Side-chain replacements in a minibinder against bacterial dephospho-CoA kinase

Target sequence: MNFKRITIEELAAIISEKLNEHGIDSTLVGGGCVSIYSQNRYQSYDLDYVTYEDMKKVARALEELGFRKKGGQFEHKDCPYFIEFVSPPIAIGDEPIHHFEYHKTKHGTIKMLTPTDSVKDRLASYYHWDDEQGLDQAIDICQTIPEKVNLKDIKKWSAKEGYQEKFQTFQRRLEQ

Starting binder sequence: MFDREESIRRLRRLREEDPDEFARYLAEVLLESDDPDLVVRVYEEFLADPEAEVAFYRRYGFGALQEVRRRFMRALRRQ

Predicted structure:
Amino acid sequence: MNFKRITIEELAAIISEKLNEHGIDSTLVGGGCVSIYSQNRYQSYDLDYVTYEDMKKVARALEELGFRKKGGQFEHKDCPYFIEFVSPPIAIGDEPIHHFEYHKTKHGTIKMLTPTDSVKDRLASYYHWDDEQGLDQAIDICQTIPEKVNLKDIKKWSAKEGYQEKFQTFQRRLEQ
Amino acid sequence: MFDREESIRRLRRLREEDPDEFARYLAEVLLESDDPDLVVRVYEEFLADPEAEVAFYRRYGFGALQEVRRRFMRALRRQ
Repeated sequence: MNFKRITIEELAAIISEKLNEHGIDSTLVGGGCVSIYSQNRYQSYDLDYVTYEDMKKVARALEELGFRKKGGQFEHKDCPYFIEFVSPPIAIGDEPIHHFEYHKTKHGTIKMLTPTDSVKDRLASYYHWDDEQGLDQAIDICQTIPEKVNLKDIKKWSAKEGYQEKFQTFQRRLEQ
Repeated sequence: MFDREESIRRLRRLREEDPDEFARYLAEVLLESDDPDLVVRVYEEFLADPEAEVAFYRRYGFGALQEVRRRFMRALRRQ
């Protein structure tokens, strides 16, 4: 595999399959999901995975691909992307996440956040810290695959979190 | 502006006494401080713990966690 020209989706699939070969269940979260669902309207250079597995086992699996742990990340000199691991369980706000997308590619299957939960993840940053990039990224997903995003669920969640006004801003941006 | 010793003392107290204010103040320090030594110390003591990491991203999302990690790595290089 030529890591110098690999896309984030291709790499995510290869990493997911390698981990699975080693018996490591993993879930892609964060900006990599946004890149995939927005068809690279947003380009992340970090792939964030959640696993319950021992990091020594993860490191052995990723070393077979030439990735080495450096600080808090796994790196490969010929690859522009960094791989990071986040502690389980997977949750956004008060709601634990039990349903995931199994995104099939020619390089394998990526277990990842659903499009709806990826939007919630980006909106959480906007709601709590006025992250305008998070808002833009949430909009990118919704405009790219509107049929896959449950806006009614996002509205309900936003009200529960106390962010009805910021949700209205997001909704107005979508309707333009 | 964050004073190093006061911020750390406050975080230690809040961790025991007020988990909601702990989470809020932790995020404020890690996302807004211009002091690399403070960022490194706070990250290592308070966010490197798995329970703290989960509490952080449940509230703020994975994007905020990613930003905190970028700030930590930048701060490490400047020590």

The site on the target, bacterial dephospho-CoA kinase, comprised strand residues D46, D48 and E84 to V86, loop residues including V29 and S87 to D94, and a helical surface bearing D121, S125, H128 and W129. The 79-residue starting binder laid helix 4 along the target's S87 loop and against its helical surface, set helix 5 over the strands, and reached target W129 with helix 2. All structures were computed, and every statement about binding rests on a prediction for the interface rather than a measurement. Each variant was built from, and compared with, the best design so far, called the template.

(1) The starting binder received A64M, and a large enhancement of binding was predicted. On binder helix 5, alanine had only grazed target S125, whereas methionine rested against both S125 and W129. The longer nonpolar side chain probably filled space left open beside the indole ring. Elsewhere, binder R58 gained a salt bridge to target D94, and binder R59 lost a backbone hydrogen bond to target H128. This variant became the template.

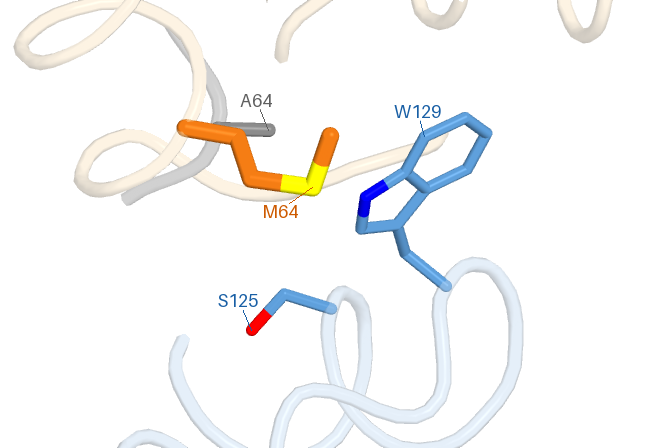
Binder A64M with target S125 and W129; in the close-ups, the old side chain is gray, the new one orange and target residues blue. These views use one predicted model apiece and draw its polar contacts as dashes; the text counts only contacts that most of the models share.

(2) Relative to the template, A27G with F62V gave a much poorer predicted binder. Glycine on binder helix 2 nearly lost contact with target W129. Valine on helix 5 kept the phenylalanine's contacts with target V29, G30 and D121, but met D48 instead of V86. Binder R58 also lost its salt bridge, and binder M64 parted from target S125. Both replacements removed nonpolar surface, a plausible cause of the decline, and neither was kept.

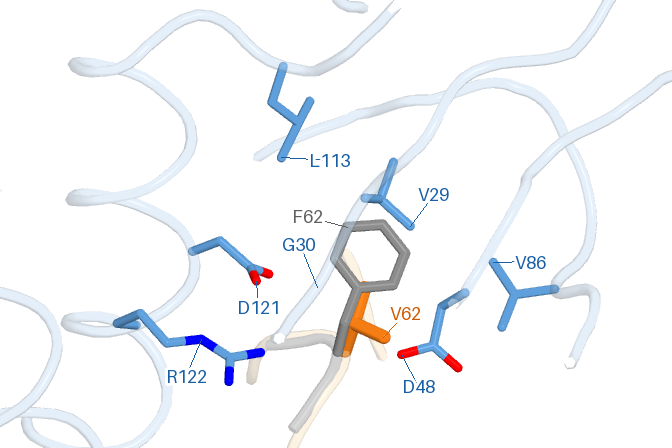
Binder F62V with target V29, G30, D48, V86 and D121.

(3) For the variant with A27G alone, predicted affinity declined. Contact with target W129 again faded, and binder R58 and M64 suffered the same losses. The alanine methyl probably helped cover the indole, and glycine may also have loosened the helix. The drop was smaller than in variant 2, implying that F62V had carried a cost of its own. The template kept A27.

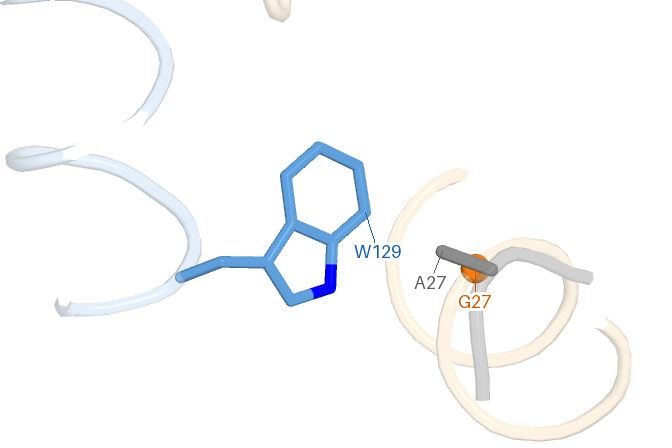
Binder A27G beside target W129.

(4) The binder was changed by R58L, and severe impairment of binding followed in the prediction. Leucine on helix 4 preserved the contact with target A91 and the main-chain hydrogen bond with G93, but lost a second bond to the G93 backbone and the salt bridge to D94. This loop appeared to favor a side chain able to donate hydrogen bonds. New contacts elsewhere, including binder E28 against target W129, did not compensate, and R58 was retained.

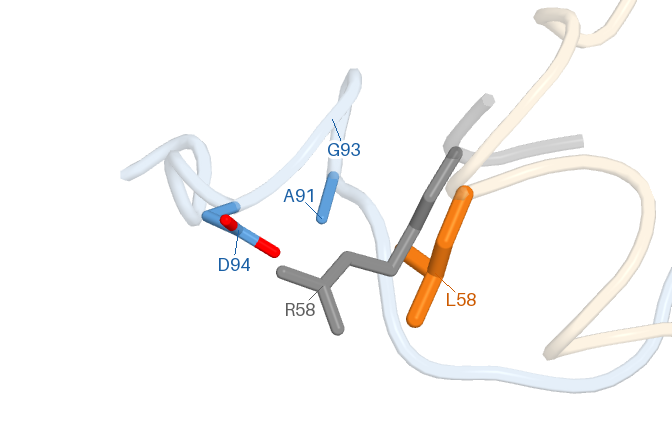
Binder R58L with target A91, G93 and D94.

(5) Compared with the template, R59K produced a roughly equivalent predicted binder. Lysine on helix 4 lay against target H128 as arginine had, and added a backbone hydrogen bond to it. Either long, basic side chain seemed adequate here, and the template was left unchanged.

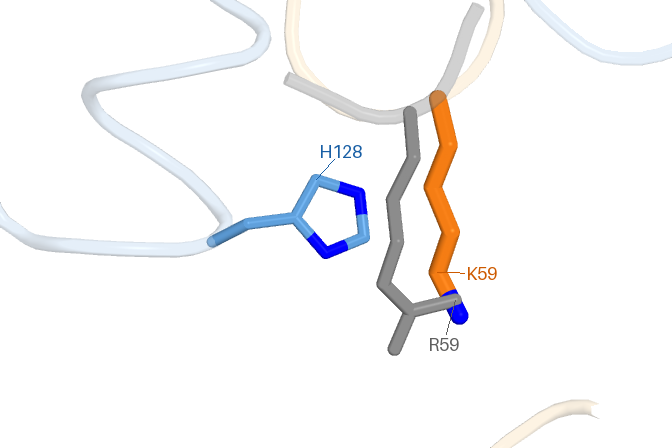
Binder R59K beside target H128.

(6) For the E53S variant, computed affinity fell sharply. The glutamate on binder helix 4 had formed hydrogen bonds with both the backbone and the side chain of target S87. Serine made no persistent contact, presumably being too short to span the gap, and binder L65 also separated from target V86. The template kept E53.

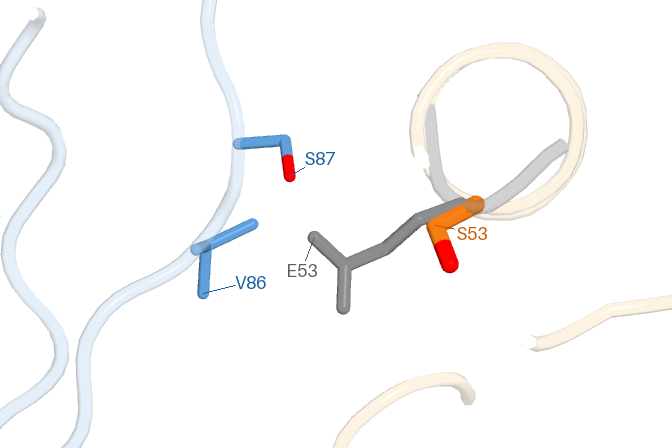
Binder E53S with target V86 and S87.

(7) E53L and V54N were introduced together, and predicted binding was greatly impaired. The variant could not be placed reliably on the target, so its contacts were unknown. Leucine could not supply the glutamate's hydrogen bonds to target S87, and asparagine put a polar amide where valine had rested on target S87 and P89. Either could have been responsible, and both were discarded.

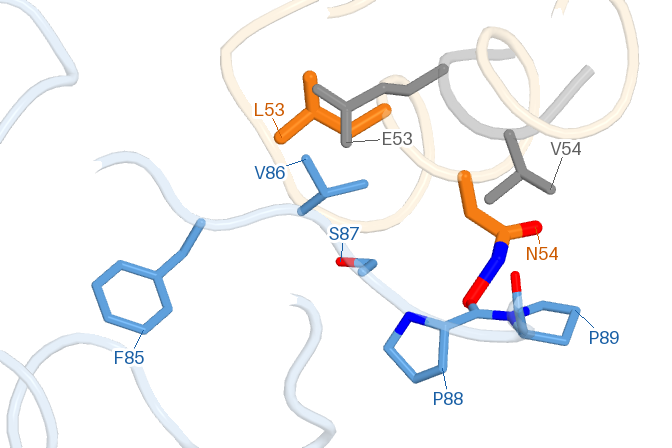
Binder E53L and V54N with target F85 to P89.

(8) Relative to the template, Y60I made a poorer predicted binder. Like tyrosine, isoleucine on helix 4 touched target H128 and W129 and shared a main-chain hydrogen bond with S125. Its surroundings shifted, however: binder R24 and E28 reached target W129, binder R59 traded its packing against target H128 for a hydrogen bond, and binder M64 left target S125. A branched side chain may have fitted the two target rings less well than a flat aromatic one. The replacement was not kept.

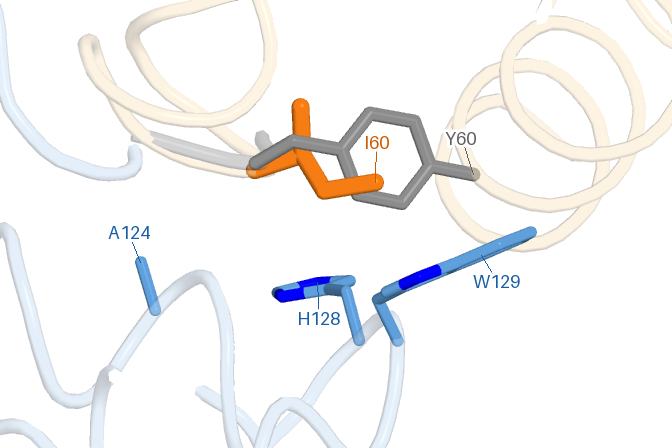
Binder Y60I with target A124, H128 and W129.

(9) With F62H, predicted affinity declined steeply, and no dependable model of the complex emerged. The binder's phenylalanine had nestled among target V29, G30, V86 and D121. Histidine is also aromatic, but smaller and more polar. Together with variant 2, this suggested that the pocket favored a large hydrophobic group. F62 stayed in the template.

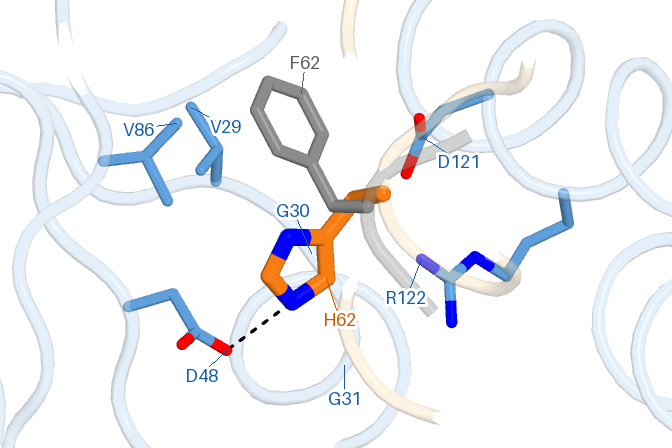
Binder F62H with target V29, G30, V86 and D121.

(10) The template was altered by M64L, and enhanced binding was predicted. Leucine touched the same target residues as methionine, S125 and W129, so the contacts did not explain the gain. One possibility is that the less flexible leucine gave up less freedom on settling against the indole. This variant became the template.

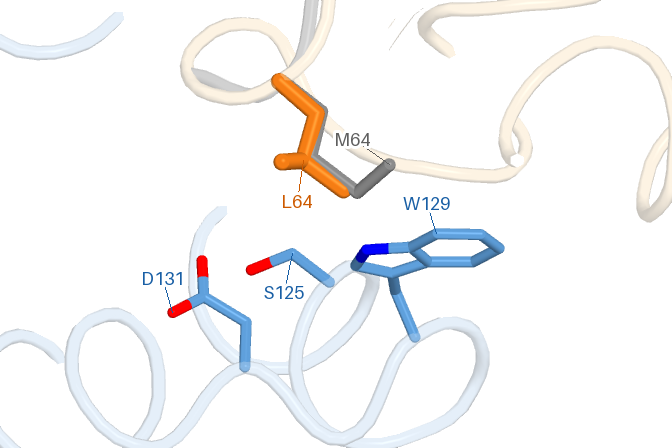
Binder M64L with target S125, W129 and D131.

(11) Against the new template, Y60R with L64V yielded a far poorer predicted binder, whose position on the target was uncertain. Both original side chains had leaned on target W129. Arginine brought a charge to this aromatic patch, while valine shortened the neighboring nonpolar group and is less suited to a helix. Their effects could not be separated, and neither was retained.

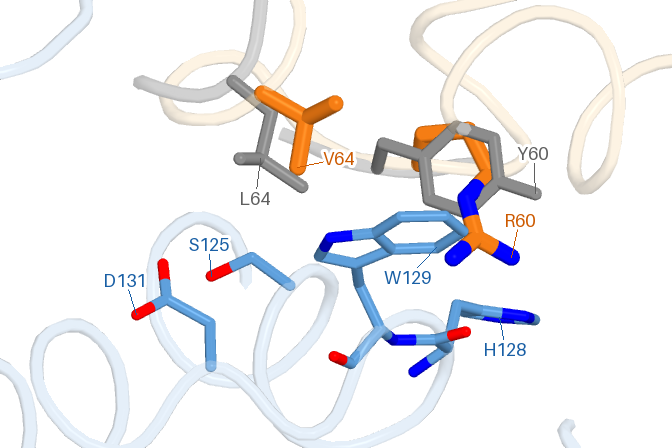
Binder Y60R and L64V, laid onto the template's pose, with target S125, H128, W129 and D131.

(12) For the variant combining Y57G and R70V, expected affinity dropped greatly, and no reliable bound arrangement was found. Binder Y57 had covered target V86 and formed hydrogen bonds to the backbone of S87 and P89, while binder R70 had made a salt bridge with target D46. Glycine and valine lack the groups for those interactions, although the share of each loss was unresolved. The template was unchanged.

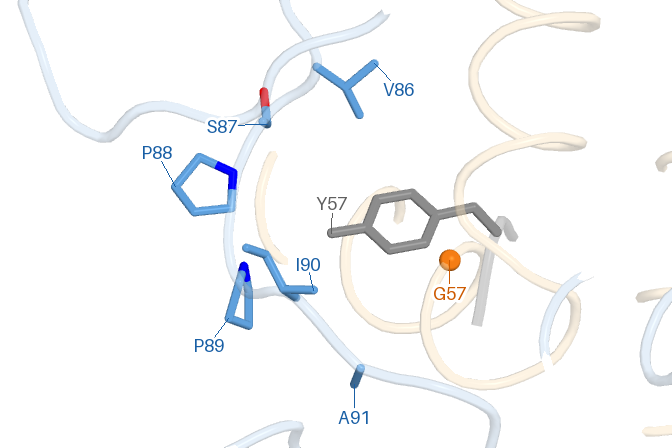
Binder Y57G with target V86 to A91.

(13) The binder was given Y60Q, and the predicted result was a large impairment of binding. Glutamine formed a hydrogen bond to target W129, but gave up the tyrosine's packing against H128 and W129 and its main-chain bond with S125. Binder L64 also lost touch with target S125. A polar link was apparently a poor substitute for the broad face of a ring, and the variant was set aside.

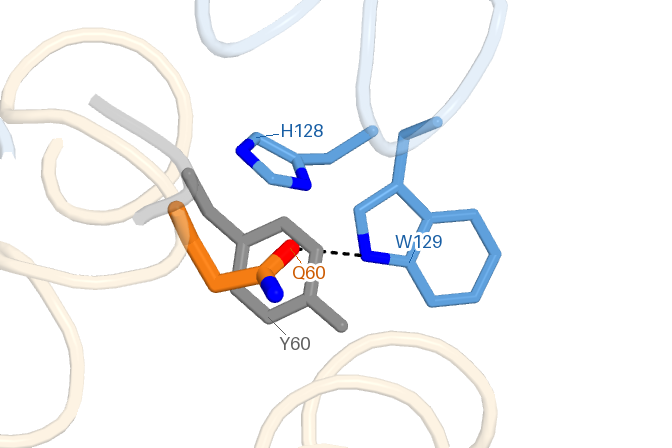
Binder Y60Q with target H128 and W129.

(14) Relative to the template, L65V made the design a weaker predicted binder. Leucine on helix 5 had reached target V86, whereas valine held no lasting contact with the target. Hydrophobic character seemed insufficient without the length to cross the gap, and L65 was kept.

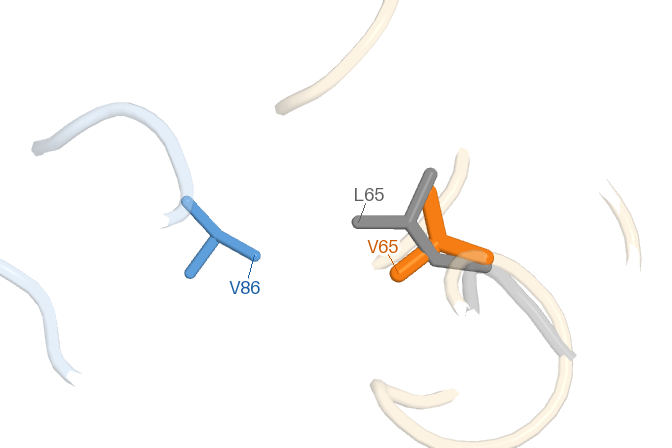
Binder L65V beside target V86.

(15) For the Q66Y variant, modelled affinity declined. In the template, this helix 5 glutamine lay against target D48 and formed a hydrogen bond to it. Tyrosine instead sat against target D46 and E84 with no such bond. A compact amide probably suited the acidic patch better than a bulky ring, and Q66 remained.

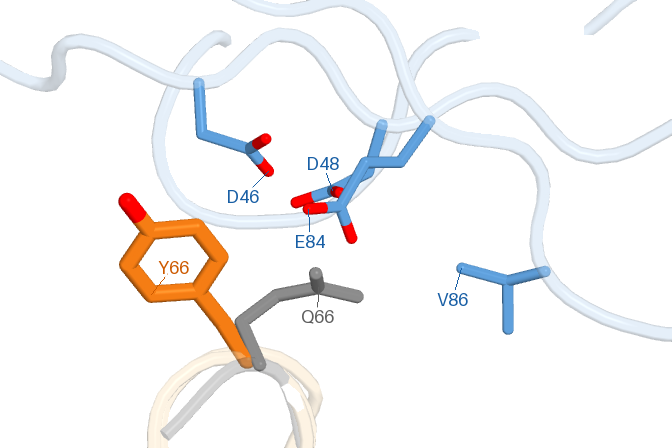
Binder Q66Y with target D46, D48, E84 and V86.

(16) The binder was changed by R58E and R69L, and impaired binding was predicted. Glutamate kept the contact with target A91 and the main-chain bond with G93, but lost the arginine's additional bond to G93 and placed a negative charge near D94. Binder R69 had formed a salt bridge with target E84 and a hydrogen bond to the F85 backbone, whereas leucine only brushed E84. Both replacements plausibly worsened the match to an acidic surface, but neither was tested alone or carried forward.

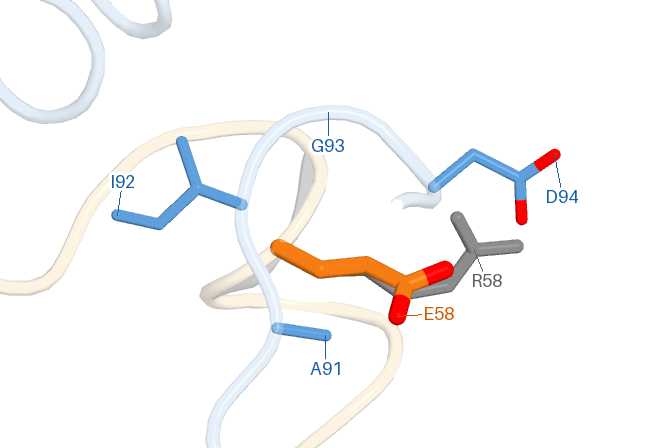
Binder R58E with target A91, I92, G93 and D94.

(17) Compared with the template, Y60F with M73R gave a better predicted binder. Phenylalanine preserved the tyrosine's contacts with target S125, H128 and W129, suggesting that the hydroxyl was dispensable. On binder helix 5, M73 had touched target G71, whereas arginine lay against target Q73 and formed a salt bridge with E84. Binder R58 also gained a hydrogen bond to the backbone of target D94. The new charge pair may have helped, but the gain could not be assigned to either replacement. Both were kept.

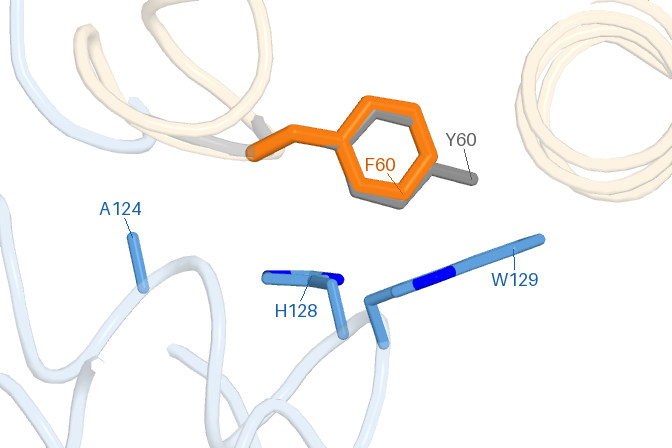
Binder Y60F with target A124, H128 and W129.

Variant 17 was the best of the series and differed from the start by Y60F, A64L and M73R. Its interface was modelled with confidence, and it was predicted to bind far better than the starting design.

Final binder sequence: MFDREESIRRLRRLREEDPDEFARYLAEVLLESDDPDLVVRVYEEFLADPEAEVAFYRRFGFGLLQEVRRRFRRALRRQ

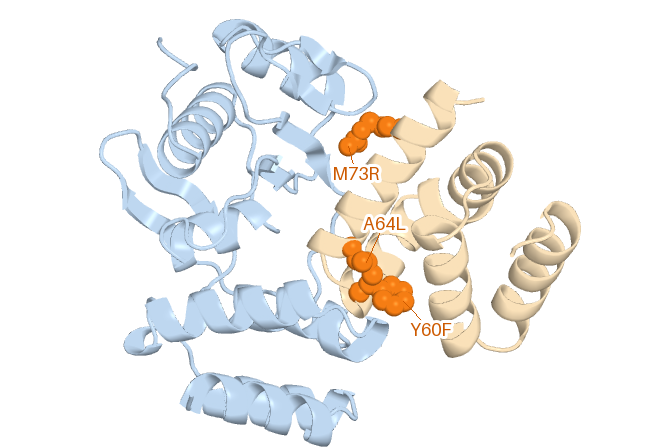
The final complex, with the target in pale blue, the binder in pale orange and the side chains that differ from the start as orange spheres.

Overall, the predictions favored nonpolar cover for target H128 and W129. On the binder, this meant an aromatic ring at position 60, alanine rather than glycine at 27, and leucine at 64, ahead of methionine and well ahead of alanine. Around target V86, they favored the bulk of binder F62 and the reach of binder L65. Along the target's S87 to D94 loop, they preferred the long, hydrogen-bonding side chains of binder E53 and R58. Binder V54 and Y57 also lined that loop, but were replaced only in combination with other residues.

Facing target D46, D48 and E84, the best predicted binder offered glutamine at 66 and arginines at 69, 70 and 73, although the evidence for each arginine came from a paired replacement. Binder position 59 accepted either arginine or lysine. The predictions disfavored shortening side chains until they lost their target partners, exchanging the rings at 60 and 62 for smaller or more polar groups, and removing hydrogen-bond donors or positive charge opposite the target's acidic residues.